# Mutating a nanobody against an IS110-like transposase domain

The surface this nanobody covers on its target, an IS110-like transposase N-terminal domain from Actinomycetes, spans several strands, a helix and the loop that follows it. It combines hydrophobic side chains, positive charges and exposed backbone. Every structure and binding effect here is computed, not measured.

Target: MFYVGIDVHRKRSQVAVIDQDGQVLANRNVPNGVEPILKVIGGLPPGTPAASGAAYGTSWLVELLEDYGFAPHLVHPSRCKVIASARLKNDKAGAAILGQLLRADLLPEA

Starting nanobody: QVQLVESGGGLVQVGGSLRLSCVVSGSDFSLAIVGWYRQAPGKRREMVADILPDGDPNYAGSVKGRFTISRDNAKKTSYLQMNNVKPEDTGVYYCRLLYRGPYWGQGTQVTVSS

Predicted structure:
Amino acid sequence: MFYVGIDVHRKRSQVAVIDQDGQVLANRNVPNGVEPILKVIGGLPPGTPAASGAAYGTSWLVELLEDYGFAPHLVHPSRCKVIASARLKNDKAGAAILGQLLRADLLPEA
Amino acid sequence: QVQLVESGGGLVQVGGSLRLSCVVSGSDFSLAIVGWYRQAPGKRREMVADILPDGDPNYAGSVKGRFTISRDNAKKTSYLQMNNVKPEDTGVYYCRLLYRGPYWGQGTQVTVSS
Repeated sequence: MFYVGIDVHRKRSQVAVIDQDGQVLANRNVPNGVEPILKVIGGLPPGTPAASGAAYGTSWLVELLEDYGFAPHLVHPSRCKVIASARLKNDKAGAAILGQLLRADLLPEA
Repeated sequence: QVQLVESGGGLVQVGGSLRLSCVVSGSDFSLAIVGWYRQAPGKRREMVADILPDGDPNYAGSVKGRFTISRDNAKKTSYLQMNNVKPEDTGVYYCRLLYRGPYWGQGTQVTVSS
């Protein structure tokens, strides 16, 4: 079972892939867009859950996730102090915490 | 059946070079992330480098500038070029394929000697 955390920024996204034991299998910074995101997650099983903490301009990401068989889970970072704090530290932490909270069933979804 | 076979390990002198190979069968290699990990005696396995399907590499800080990861999708093979090796580079090197699940090779020993 895999869990994906995607932290979308203005031009780029940070993408983390986490296993059921919480091990980070990949954590990559890629340009925004369908093809760059799929180069990180495209080999994962259908139905893989993916959390995004971006509030602005994420309709393209939701469409991508649904179109390619992922299960999108959206949260505003301001609704969770843990997510907001991790994003302030660095991009890798922001993407990873989204995936970890999703794995633990602790993500405060909208 | 997914199988990964590492090769190219051996004894290398400090400051020398060595090239590792990982041949993959039984998977859609062109869609997979390939990683190289290493484990020194008494230590946990650590990431050395990984490479996206399009060839975009990523490195651990301890090897950046010295190691180069590459892949040849037609040959279903990943390479790890190790240059300017240090004693700290000694360990068993593992190839990992991330596609549907993580798959590991059996490892190849690299020993850096003075």

Numbering is sequential along each chain, with no antibody scheme. Mutations are always in the nanobody, and each design is built on and compared with the best so far, the incumbent.

## Leucine in place of Arg100

Arg100, in CDR3, rests against target Pro45 and shares a backbone-to-backbone hydrogen bond with target Gly43. The leucine variant is predicted to perform better than the starting nanobody and becomes the incumbent. Both contacts persist, and a nonpolar side chain probably suits the proline ring better than a charged one.

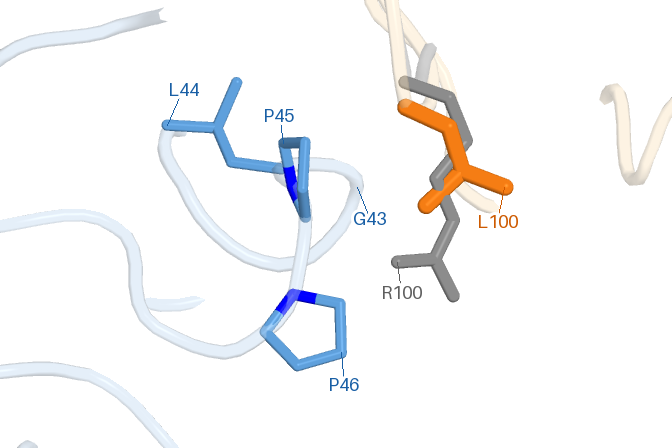
Leucine (new, orange) in place of Arg100 (old, gray), with target Gly43, Leu44, Pro45 and Pro46 in blue. Only one of the repeated predictions is pictured each time, with dashes for its possible hydrogen bonds; the description keeps to bonds found in a majority of the models.

## Isoleucine in place of Pro57, arginine in place of Tyr99

Pro57, in CDR2, grazes target Arg28, while Tyr99, in CDR3, lies against target Gly43. Predicted affinity worsens sharply. No reliable bound structure emerges, and the two effects cannot be separated here.

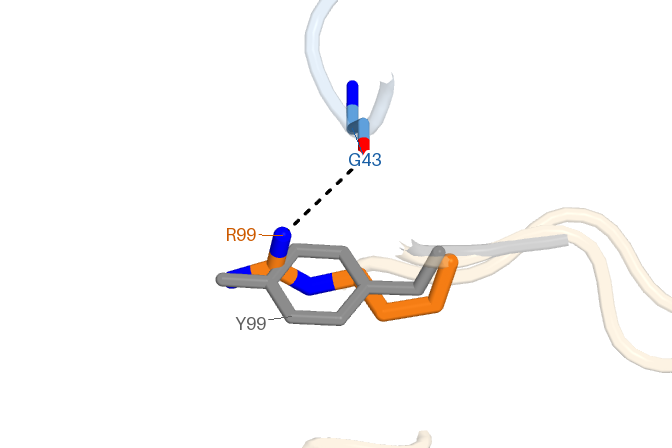
Arginine in place of Tyr99, with target Gly43.

## Methionine in place of Leu52

Leu52, in CDR2, packs against target Arg28 and Val40. Set against the incumbent, the variant's modelled binding is far inferior. Its placement on the target becomes uncertain, suggesting that hydrophobicity is not enough and that leucine's branched shape matters.

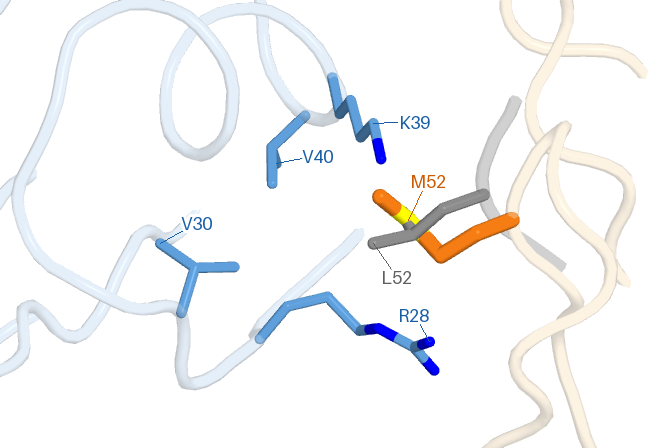
Methionine in place of Leu52, with target Arg28, Val30, Lys39 and Val40.

## Arginine in place of Tyr99

The tyrosine covering target Gly43 now changes alone. This seems to hurt predicted binding, though less than the double mutation did. Arginine keeps the contact and adds a hydrogen bond to that glycine's backbone. Glycine leaves the backbone exposed, and a flat ring may cover it better than a flexible chain.

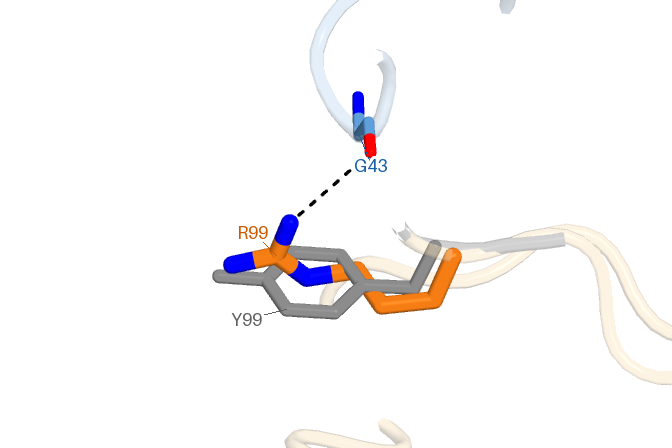
Arginine in place of Tyr99, beside target Gly43.

## Glutamate in place of Pro57

Pro57 sits at the edge of target Arg28. The glutamate variant is predicted to perform worse than the incumbent. Despite its opposite charge, glutamate only brushes the arginine and forms no salt bridge.

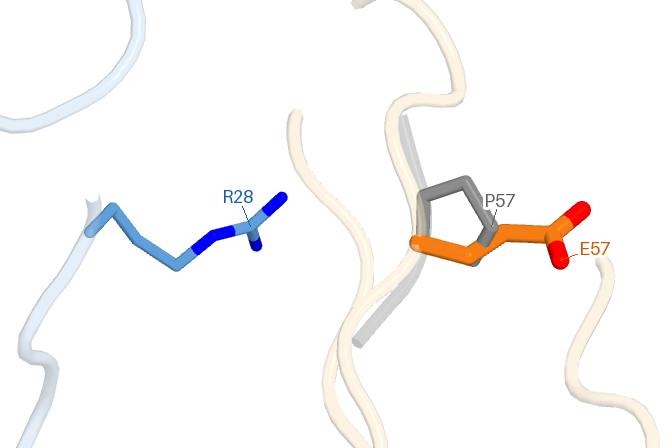
Glutamate in place of Pro57, with target Arg28.

## Glutamine in place of Pro57

The same proline, marginally in contact with target Arg28, gives way to a neutral amide. Computed affinity worsens. Contact remains faint, so it explains neither loss; proline's rigid ring may help hold CDR2 in shape.

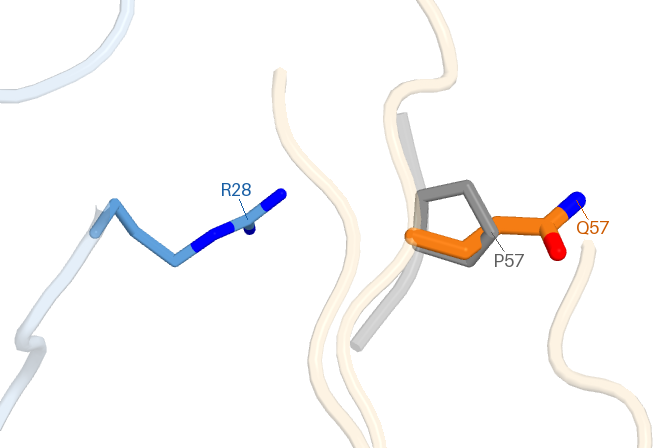
Glutamine in place of Pro57, with target Arg28.

## Serine in place of Leu98

Leu98, in CDR3, nestles against target Phe2 and Leu25. The variant's predicted binding is far inferior to the incumbent's, with no dependable model of the complex. Small, polar serine presumably leaves this hydrophobic patch poorly covered.

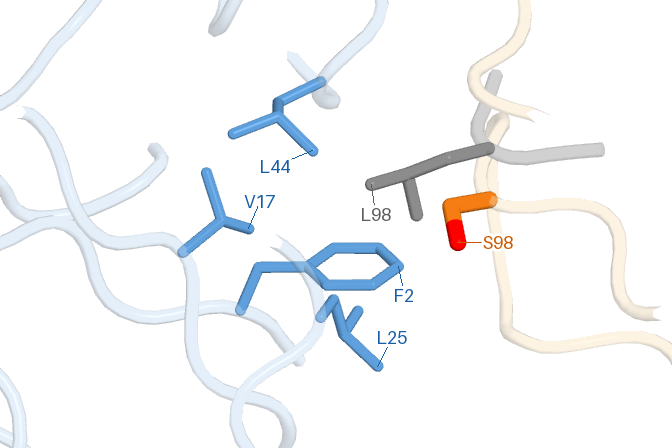
Serine in place of Leu98, with target Phe2, Val17, Leu25 and Leu44.

## Asparagine in place of Tyr99

Tyr99 lays its ring against target Gly43. Asparagine seems to hurt modelled binding badly, and the nanobody finds no well-defined position. With less surface than tyrosine or arginine, it may cover too little of the target.

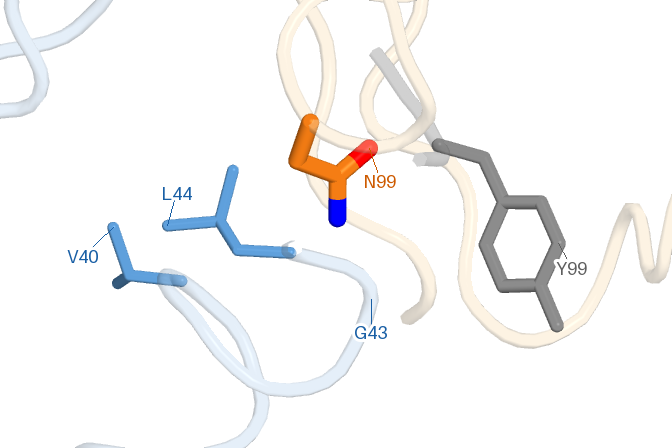
Asparagine in place of Tyr99, with target Val40, Gly43 and Leu44.

## Histidine in place of Tyr99, phenylalanine in place of Leu100

Both old residues meet target Gly43, and Leu100 also touches target Pro45. This design is predicted to perform worse than the incumbent. The existing contacts survive, and phenylalanine additionally reaches target Leu44 and Pro46. Wider contact evidently does not guarantee a gain, though either mutation could cause the loss.

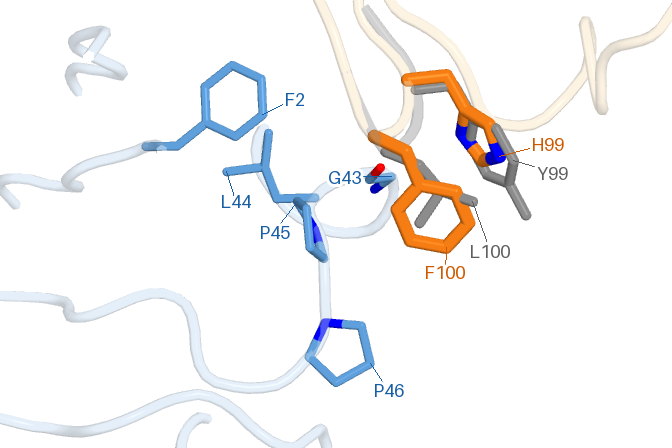
Histidine in place of Tyr99 and phenylalanine in place of Leu100, with target Phe2, Gly43, Leu44, Pro45 and Pro46.

## Asparagine in place of Leu52

Leu52 lies against both Arg28 and Val40 of the target. Expected affinity drops steeply, and the binding mode is unresolved. Asparagine is roughly leucine-shaped but polar, so the site probably needs nonpolar character as well as fit.

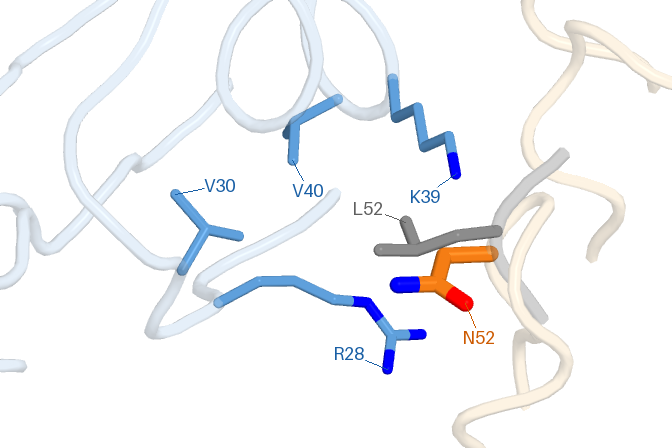
Asparagine in place of Leu52, with target Arg28, Val30, Lys39 and Val40.

## Phenylalanine in place of Leu52, leucine in place of Tyr99

Leu52 contacts target Arg28 and Val40, and Tyr99 contacts target Gly43. Beside the incumbent, this design's computed binding is far inferior, with no trustworthy complex. Both positions have already proved sensitive, so either mutation could be responsible.

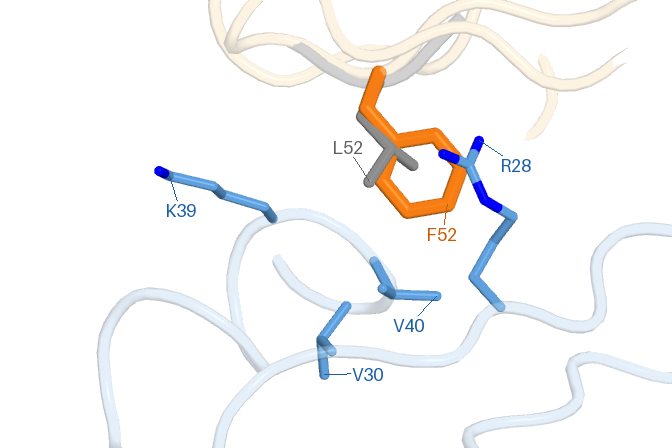
Phenylalanine in place of Leu52, laid onto the incumbent's pose, with target Arg28, Val30, Lys39 and Val40.

## Proline in place of Leu52, tryptophan in place of Asp56

Leu52 packs against target Arg28 and Val40, while nearby Asp56 holds that arginine through a salt bridge and a backbone hydrogen bond. The pair seems to hurt predicted binding severely, leaving no credible docked arrangement. Proline may distort CDR2 and tryptophan cannot form the salt bridge, but their shares are unknown.

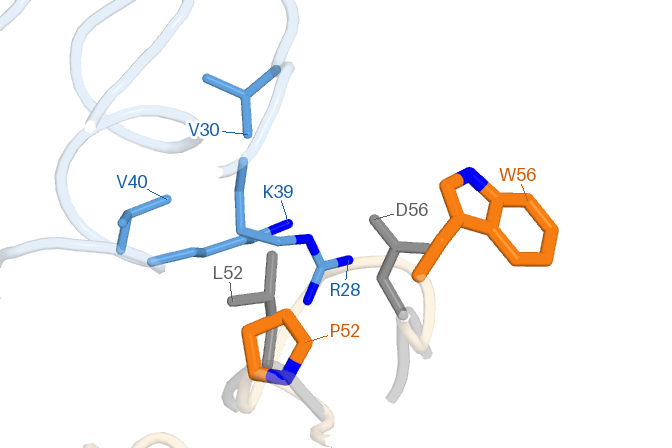
Proline in place of Leu52 and tryptophan in place of Asp56, laid onto the incumbent's pose, with target Arg28, Val30, Lys39 and Val40.

## Lysine in place of Leu31, aspartate in place of Gly101

Leu31, in CDR1, scarcely reaches target Gly43, and Gly101, in CDR3, skims target Phe2. This design is predicted to perform better than the incumbent and replaces it. The new residues are equally peripheral, so contacts do not explain the gain, and neither mutation can be credited alone.

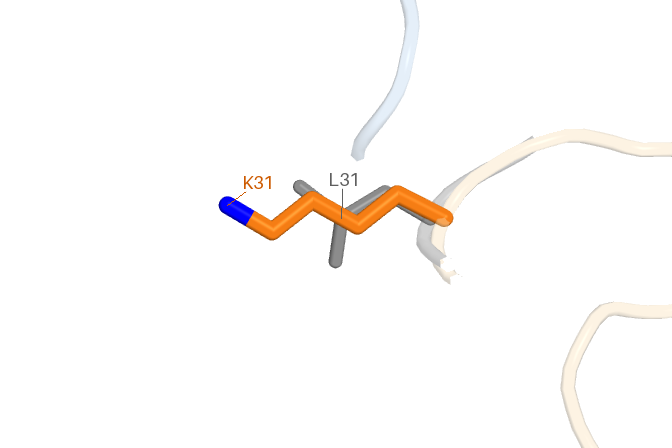
Lysine in place of Leu31, with no target residue close enough to draw.

## Asparagine in place of Asp101

Asp101 makes only glancing contact with target Phe2. Predicted affinity is about maintained, and the incumbent stays. Asparagine touches just as lightly, suggesting that the negative charge is dispensable.

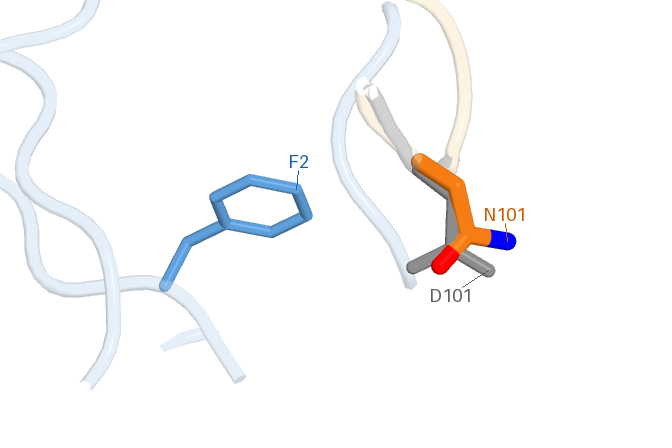
Asparagine in place of Asp101, with target Phe2.

## Alanine in place of Leu52

Leu52 bridges target Arg28 and Val40. The alanine variant's modelled binding is far inferior to the incumbent's, and its orientation on the target is uncertain. A lone methyl group likely cannot fill leucine's space.

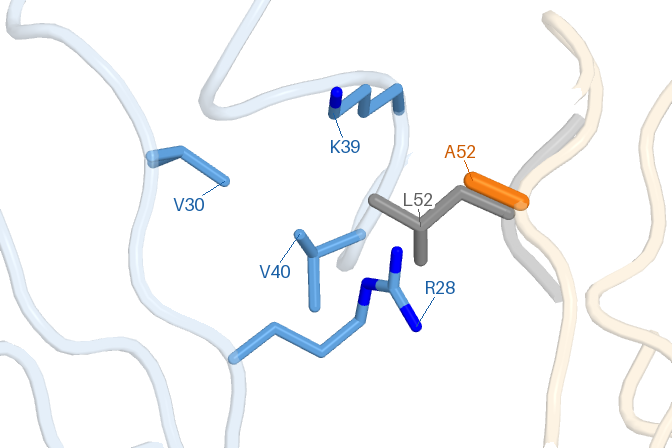
Alanine in place of Leu52, with target Arg28, Val30, Lys39 and Val40.

## Leucine in place of Pro102

Pro102, in CDR3, leans on target Phe2. Leucine seems to help predicted binding, and this design becomes the incumbent. The new side chain packs against target Leu25 instead. Nanobody Arg96 also gains packing with Leu25, and nanobody Leu98 with target Leu44, so removing proline may let CDR3 settle more snugly over the hydrophobic patch.

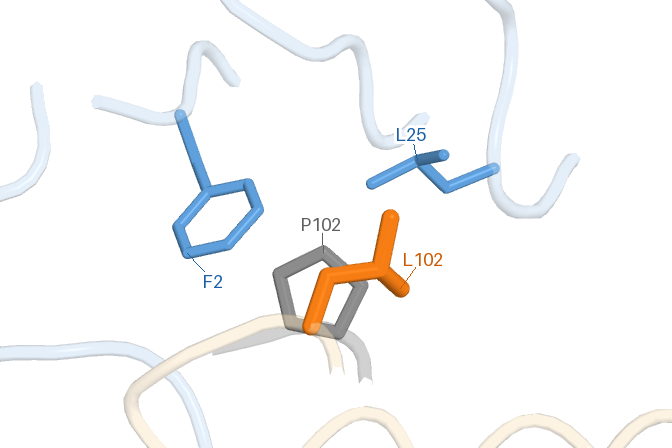
Leucine in place of Pro102, with target Phe2 and Leu25.

## Glutamine in place of Asn58, phenylalanine in place of Arg96

Asn58, in CDR2, rests on target Arg28, while Arg96 packs against target Leu25 and hydrogen-bonds to its backbone. This design is predicted to perform far worse than the incumbent.

Glutamine keeps the Arg28 contact and adds a hydrogen bond to target Lys92, and nanobody Leu102 picks up target Phe2. However, phenylalanine hardly reaches Leu25 and cannot make arginine's hydrogen bond, and nanobody Leu52 loses target Val40. These losses plausibly outweigh the gains, though neither mutation is isolated.

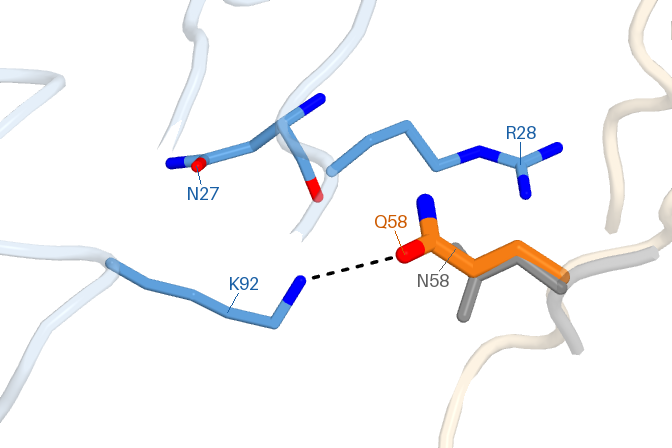
Glutamine in place of Asn58, with target Asn27, Arg28 and Lys92.

## Glutamine in place of both Asp54 and Pro57

Asp54, in CDR2, packs against target Lys39 and forms a salt bridge with it; in this incumbent, Pro57 makes a backbone hydrogen bond with target Arg28. Computed affinity worsens greatly. Gln54 keeps the packing without the salt bridge, and Gln57 only grazes the arginine. Glutamine at 57 alone cost less on an earlier incumbent, hinting that the lost charge pair adds to the damage.

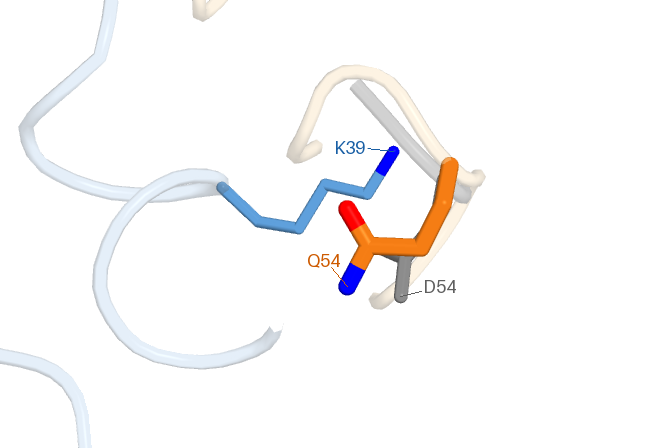
Glutamine in place of Asp54, with target Lys39.

## Arginine in place of Asp101

Asp101 sits on the fringe of target Phe2. The arginine variant's predicted binding is indistinguishable from the incumbent's, so it is not adopted. Contact stays minimal, and with negative, neutral and positive residues faring alike, charge here appears unimportant.

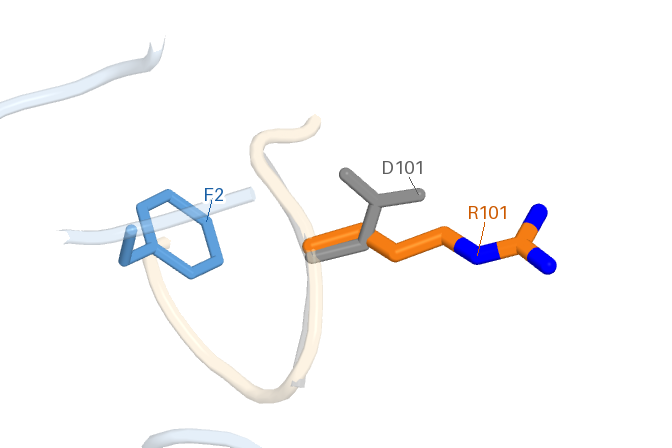
Arginine in place of Asp101, with target Phe2.

## The resulting nanobody

The best design carries lysine in place of Leu31, leucine in place of Arg100, aspartate in place of Gly101 and leucine in place of Pro102. It is predicted to bind far better than the starting nanobody, with a confidently modelled interface.

Final nanobody: QVQLVESGGGLVQVGGSLRLSCVVSGSDFSKAIVGWYRQAPGKRREMVADILPDGDPNYAGSVKGRFTISRDNAKKTSYLQMNNVKPEDTGVYYCRLLYLDLYWGQGTQVTVSS

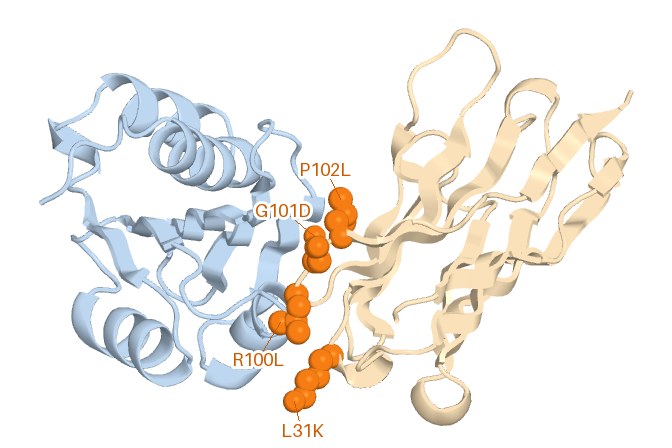
The whole final complex, with the target in pale blue, the nanobody in pale orange and the mutated side chains as orange spheres.

## What this target wants

Around target Arg28, Lys39 and Val40, the predictions favor keeping CDR2 intact. Leu52 supplies a branched, nonpolar fit that no tested replacement matches, and Pro57 probably supplies rigidity. Asp50 and Asp56 pair with the arginine and Asp54 with the lysine, though none of these aspartates is tested alone. Nanobody Ile33, Pro53 and Asn58 complete the packing.

Over target Phe2, Leu25 and Leu44, the predictions favor nonpolar cover from nanobody Leu98 and Leu102, with Arg96 bonding to the Leu25 backbone. At target Gly43 they favor the broad ring of Tyr99, beside a leucine at 100 that preserves the backbone hydrogen bond. Nanobody position 101 tolerates either charge.

The changes they disfavor are replacing Leu52, Pro57 or Tyr99, putting a small polar residue at 98, and probably giving up existing salt bridges or hydrogen bonds for new contacts at the rim.